# Reading a minibinder interface on a restriction-modification specificity protein

The target is a DNA specificity protein from a Veillonella restriction-modification system, possibly just one domain of it.

Target sequence: MSKEKRRVPKLRFPGFTEDWEQRKLNDFGIATGGTSIESEFVDGGTYKVINIGSYSEESVYNDQGLRVNKTDKTKSRILNKYDLTMILNDKTASGNIIGRVLLIDQDNTYVYNQRTERIEVDTKDFLPMFLYHMLNAPEQRKYIVKASQGNTQIYVNWSTISNIDYMIPQLLLEQEKIANLFSLINKDITLHQ

The site combines a loop near the target's N terminus (Lys5 to Pro14), a mostly helical stretch from Phe130 to Tyr143, and a helix running from Lys177 to His192. The binder has 92 residues.

Starting binder: DDDINKLKVDLKIKKVDDELTVSVKVTSPDGISAKAIISDPDISDEELVVQALLKVVEKYGKKSGKKPNKKELLLQVLSGLDFDVLFYFSDQ

All structures and binding effects described here are computed, and none has been measured. Each mutant is built on, and compared with, the best design so far, called the reference. Substitutions always refer to the binder.

## 1. Lys71Arg, Phe83Asp, Val85Gly

What happens when helix 2 trades a phenylalanine for an acid, alongside Lys71Arg and Val85Gly?

Result: The mutant comes out ahead in the prediction and becomes the reference. Arg71 keeps lysine's contact with target Ile189, reaches Gln193 and forms a salt bridge with Glu58. Asp83 leaves the target patch around Met134 and Phe182, but binder Tyr88 now covers much of it, which may compensate. Gly85 makes only glancing contact.

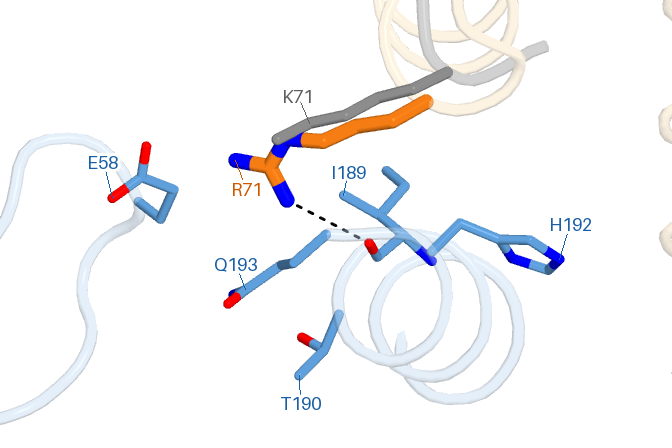
Lys71Arg with target Glu58, Ile189 and Gln193, showing the old side chain in gray, the new one in orange and target residues in blue. Dashes in these pictures mark polar contacts in a single prediction; the text counts only contacts that most of the models share.

## 2. Leu54Ser, Asp82Met, Tyr88Pro, Ser90Asp

How does the binder respond to changes in both helices and its tail loop?

Result: It is predicted to bind far more weakly. Pro88 loses tyrosine's broad hydrophobic contact, and Asp90 loses serine's hydrogen bond to target Tyr143. The binder repositions, and Met82 meets target Phe130, Met134 and Phe182, apparently a poor replacement for the ring. Ser54 stays peripheral.

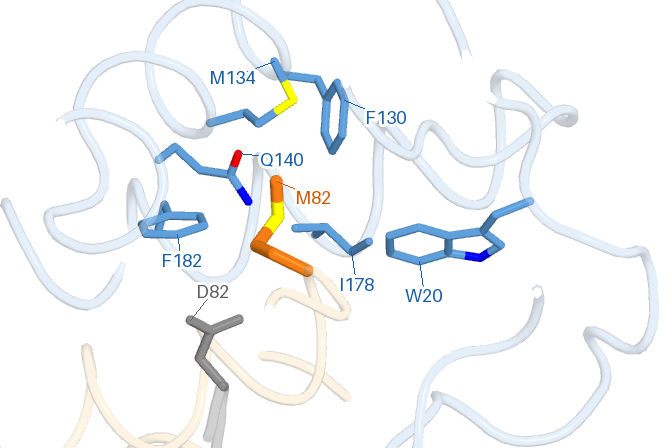
Asp82Met near target Phe130, Met134 and Phe182, with the old binder laid onto the new pose.

## 3. Leu75Lys, Asp82Asn, Asp83Phe

Two binder aspartates lie near the target's acidic Glu139. What follows from replacing both and adding Leu75Lys?

Result: The modelled interaction gets weaker. The like charges are gone, but so is Asp82's hydrogen bond to the backbone of target Glu139, a possible cause. Phe83 finds no lasting partner, while Lys75 touches target Ile189 as leucine did.

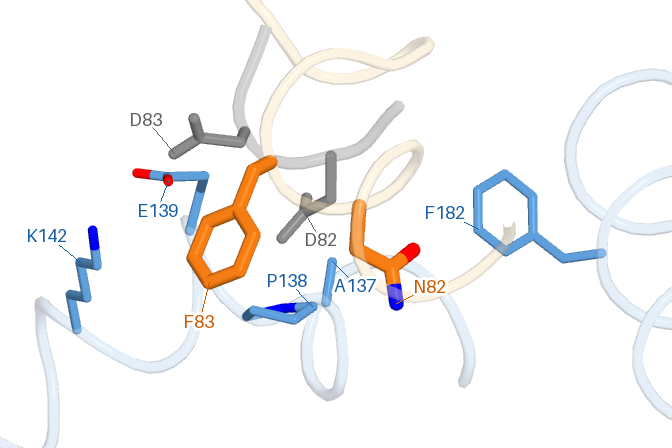
Asp82Asn and Asp83Phe near target Ala137, Pro138 and Glu139.

## 4. Lys70Glu, Arg71Met, Asp82Ala, Gln92Gly

What do these changes to charged and polar side chains bring?

Result: The mutant falls far behind in the prediction. Met71 retains target Ile189 but cannot pair with Glu58. Ala82 and Gly92 lose hydrogen bonds to target Glu139 and Asp165 respectively, and Glu70 only grazes His192. The binder also moves, so the cost may be shared.

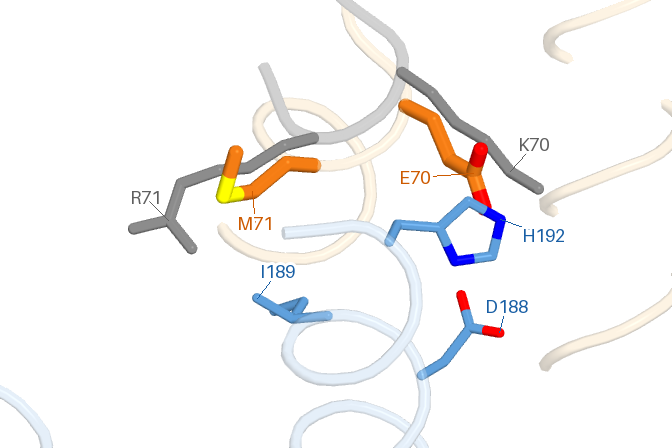
Arg71Met and Lys70Glu near target Asp188, Ile189 and His192, with the old binder laid onto the new pose.

## 5. Leu75Phe, Phe87Leu, Asp91Glu

Suppose a leucine and a phenylalanine trade places, and a tail acid lengthens?

Result: Together the substitutions are predicted to be harmless, and the reference stays. In a rearranged complex, Leu87 loses target Leu11, Phe13, Leu181 and Phe182. Phe75 picks up Ala137, Pro138 and Phe182 on the target, and Glu91 pairs with its Arg6, so gains may offset losses.

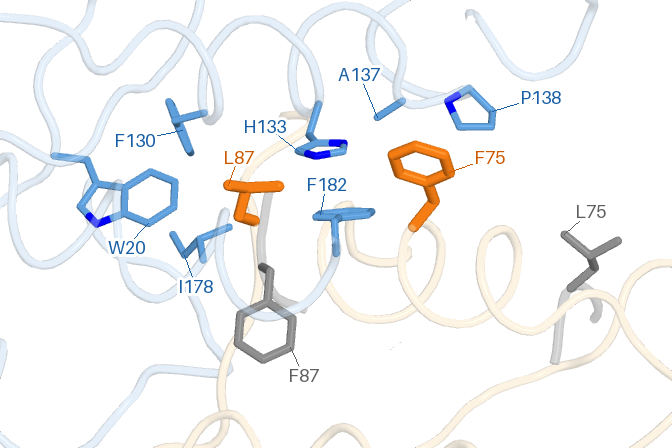
Phe87Leu and Leu75Phe with target Trp20, Pro138, Ile178 and Phe182.

## 6. Leu11Phe, Lys70Glu, Leu78Val, Asp83Asn

What if one hydrophobic side chain grows and another shrinks, while two charges change?

Result: Weaker binding is predicted. Phe11 and Val78 keep their predecessors' partners, Glu70 hydrogen-bonds to target His192, and Asn83 removes a like-charge pairing. The binder settles differently, but these contacts do not clearly explain the decline.

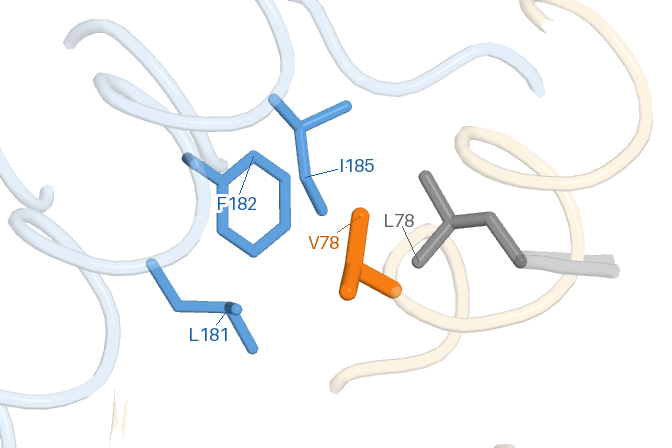
Leu78Val with target Leu181, Phe182 and Ile185, with the old binder laid onto the new pose.

## 7. Glu47Asp, Leu54Arg, Asn69Gln, Gln92Met

How much do positions at the margins matter?

Result: This set is predicted to be harmful. Arg54 gains a salt bridge with target Asp188, but Met92 loses the hydrogen bond to Asp165, and the binder's placement changes. Asp47 and Gln69 contribute little contact. A new ion pair does not guarantee a better design.

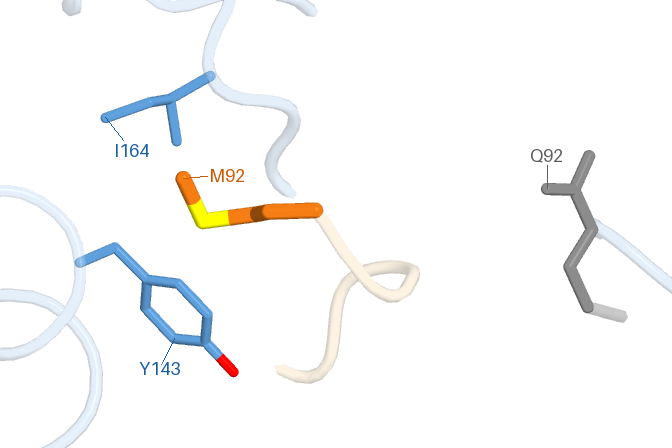
Gln92Met near target Tyr143 and Ile164, with the old binder laid onto the new pose.

## 8. Leu75Lys, Asp83Arg

What does added positive charge do on helix 2?

Result: The modelled interaction gets stronger, and both substitutions enter the reference. Lys75 lies against target Ile189 and now bridges to Glu58. Arg83 only brushes target Glu139, but no longer shares its charge. Lys75 also appeared in mutant 3, without that bridge, so its value may depend on its neighbours.

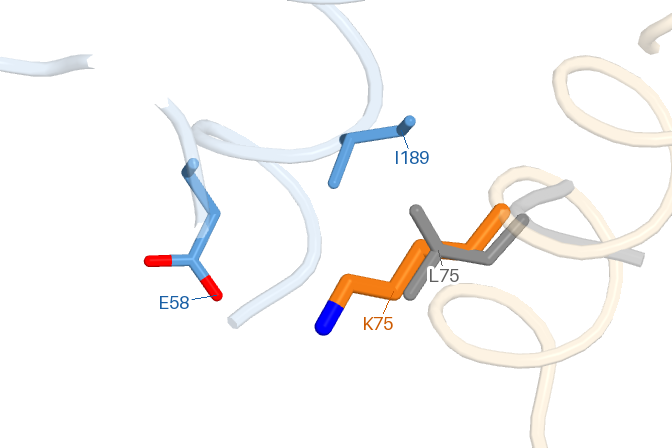
Leu75Lys with target Glu58 and Ile189.

## 9. Val50Tyr, Leu78Arg, Ser79Asp, Arg83Asp

How do larger side chains at 50 and 78 fare, together with two new aspartates?

Result: The mutant is predicted to bind more tightly and becomes the reference. Tyr50 extends valine's contact with target Leu184 to Ile185 and hydrogen-bonds to Asp188. Arg78 keeps target Phe182 and Ile185, adds Ile189 and hydrogen-bonds to Asn186. Both offer a nonpolar body with a polar tip, which plausibly suits this mixed helix surface. Asp79 meets target Pro138, and the gain comes despite Asp83 again sitting near Glu139.

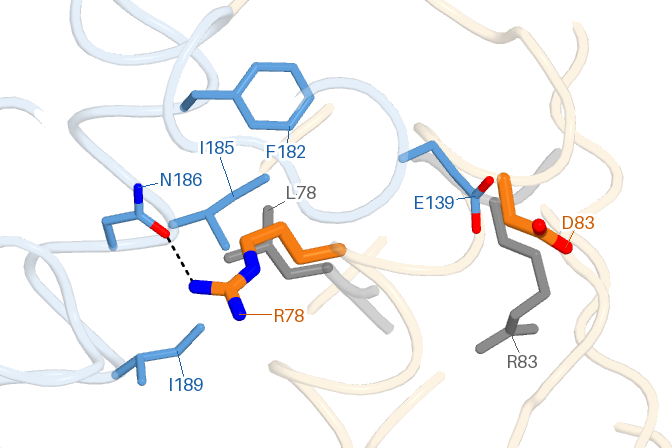
Leu78Arg and Arg83Asp with target Glu139, Phe182, Ile185 and Asn186.

## 10. Ser28Asn, Tyr88Gly

What comes of removing a tail side chain while altering strand 2?

Result: The pair comes out behind in the prediction. Position 28 has no stable target contact in either form, which points to Gly88. It abandons target Phe130, His133, Met134, Ala137, Ile178 and Phe182, and binder residues 84 and 87 lose their backbone hydrogen bonds to the target's N-terminal loop.

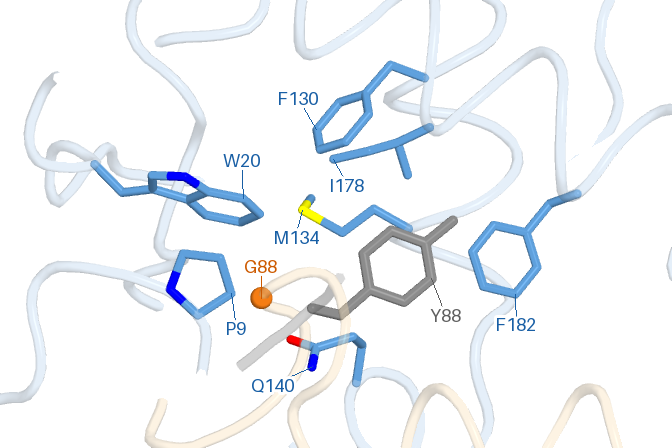
Tyr88Gly with target Phe130, Met134, Ile178 and Phe182.

## 11. Tyr50Ile, Phe87Tyr

What if position 50 loses its hydroxyl-bearing ring and position 87 gains a hydroxyl?

Result: The modelled interaction gets much weaker. Ile50 keeps hydrophobic contacts but cannot hydrogen-bond to target Asp188. Tyr87 retains only target Ile178 and Phe182, losing the backbone bond to Leu11. The hydroxyl may fit poorly in this largely nonpolar pocket, though neither change is tested alone.

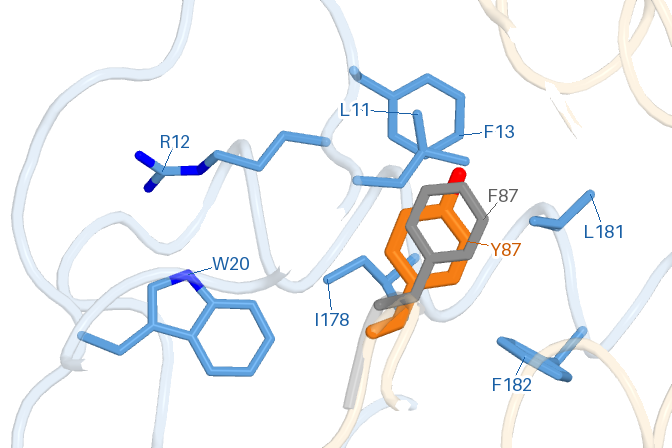
Phe87Tyr with target Leu11, Phe13, Ile178 and Phe182.

## 12. Asp45Ser, Lys70Arg, Arg78Trp, Asp82Glu

How does tryptophan at 78 perform, accompanied by three polar exchanges?

Result: Predicted binding weakens. Trp78 adds target Leu181 but gives up the bond to Asn186. The longer Glu82 loses the hydrogen bonds to target Glu139 and Gln140, and Ser45 turns a salt bridge with Lys177 into a hydrogen bond. Arg70's new bridge to target Asp188 apparently cannot compensate.

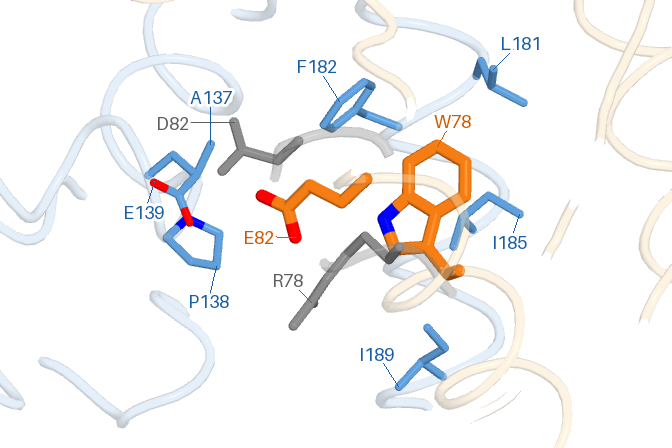
Arg78Trp and Asp82Glu with target Glu139, Leu181, Phe182 and Ile185.

## 13. Asp45Leu, Arg78Leu, Gly85Ile, Phe87Leu

What happens when all these positions turn aliphatic?

Result: The mutant lands far behind in the prediction, with no reliable placement on the target. Its contacts therefore cannot be read. The replaced residues supplied a salt bridge to target Lys177 and hydrogen bonds to Asn186, Lys10 and Leu11. Leu87 was tolerated in mutant 5, so it cannot simply take the blame.

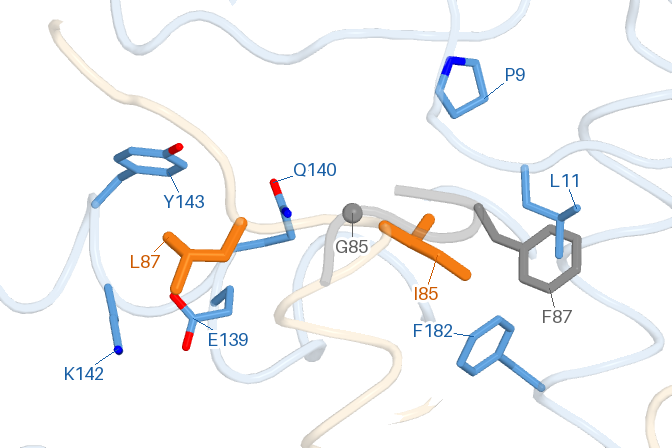
Phe87Leu and Gly85Ile near target Pro9, Leu11 and Phe182, with the mutant laid onto the earlier design's pose.

## 14. Glu47Gln, Arg78Gln, Leu81Ser, Leu86Gln

And if neutral polar side chains replace two charges and two leucines?

Result: The combination is predicted to be very harmful. Gln78 preserves the bond to target Asn186 but loses Ile189. Ser81 leaves target Phe182, and Gln86 swaps side-chain contact with target Leu11 for a backbone bond. Although Gln47 gains target Leu184, reduced hydrophobic burial is a likely cost.

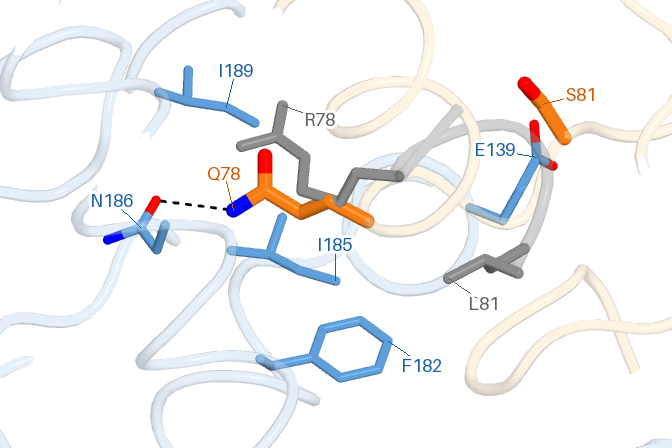
Arg78Gln and Leu81Ser with target Phe182, Ile185, Asn186 and Ile189.

## 15. Leu74Phe, Phe89Ile

Does it matter whether these positions are aromatic or aliphatic?

Result: Predicted binding is about unchanged, so the reference stands. Ile89 keeps phenylalanine's target partners, including Val8, Pro9, Trp20 and Met167. Phe74 loses target Ile185 but retains Asp188 and Ile189. Both positions seem to allow some variation in hydrophobic shape.

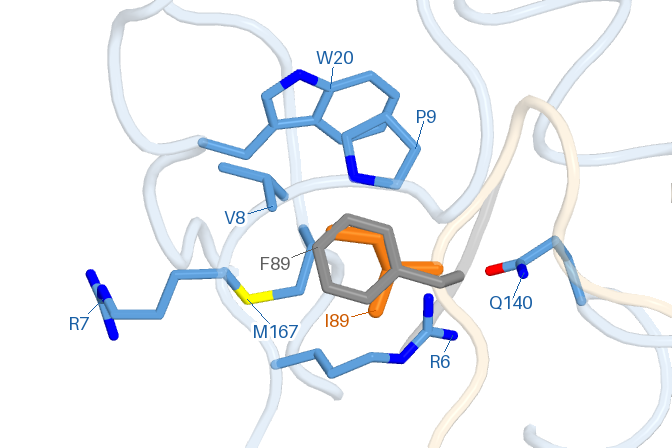
Phe89Ile with target Val8, Pro9, Trp20 and Met167.

## 16. Tyr50Arg, Leu74Tyr

What follows from placing arginine opposite target Asp188, with tyrosine at 74?

Result: The mutant is predicted to bind more weakly. Arg50 forms a salt bridge with target Asp188, and Tyr74 reaches His192, but both lose Ile185. Covering that hydrophobic residue may matter more than pairing charges.

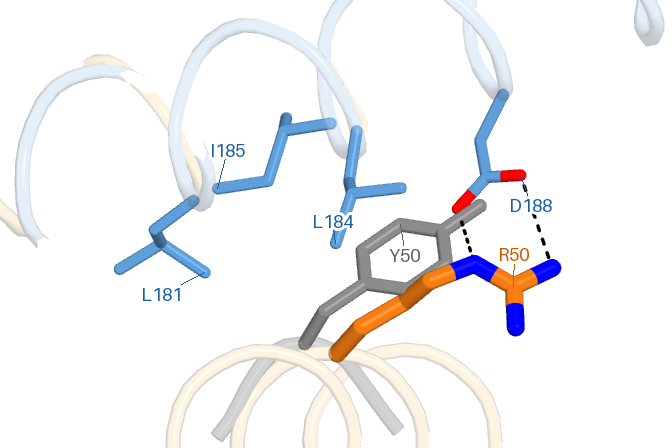
Tyr50Arg with target Leu184, Ile185 and Asp188.

## What the predictions favor

The best design is mutant 9, which comes out far ahead of the start in the prediction, with a confidently modelled interface. It carries Val50Tyr, Lys71Arg, Leu75Lys, Leu78Arg, Ser79Asp, Phe83Asp and Val85Gly.

Final binder: DDDINKLKVDLKIKKVDDELTVSVKVTSPDGISAKAIISDPDISDEELVYQALLKVVEKYGKKSGKKPNKRELLKQVRDGLDDDGLFYFSDQ

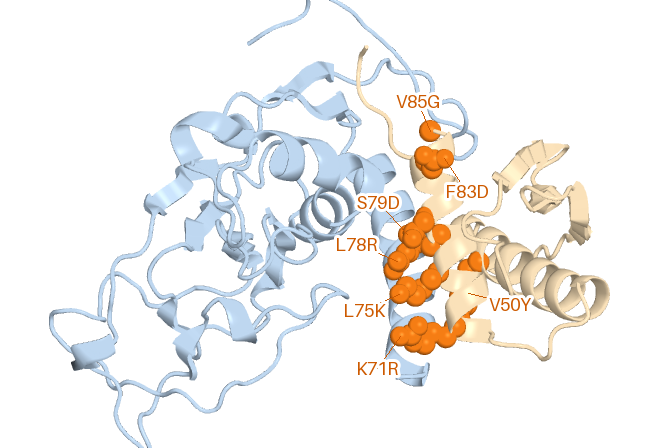
The final complex, with the target pale blue, the binder pale orange and side chains that differ from the start as orange spheres.

Because substitutions came in groups, individual preferences are inferences. In the binder's tail, the predictions favor Phe87 between the target's N-terminal loop and its Ile178, Leu181 and Phe182, and Tyr88 against target Phe130 and Met134. Position 89 accepts either hydrophobic residue tried, while Gly85 and Phe87 bond to the target's loop through their backbones.

Along the target's Lys177 to His192 helix, the favored side chains combine nonpolar contact with a polar end: binder Tyr50 reaches Asp188, and Arg78 reaches Asn186. Binder Leu74 and Leu81 add hydrophobic cover, and Asp45 and Glu46 pair with target Lys177. Arg71 and Lys75 lie against target Ile189, although their earlier Glu58 bridges are absent from the final model.

Near target Glu139, the predictions favor the short, hydrogen-bonding Asp82 despite the like charge; every mutant replacing it falls behind. They argue against stripping the ring from 88, making the leucines at 81 and 86 polar, or trading hydrophobic contact for a salt bridge.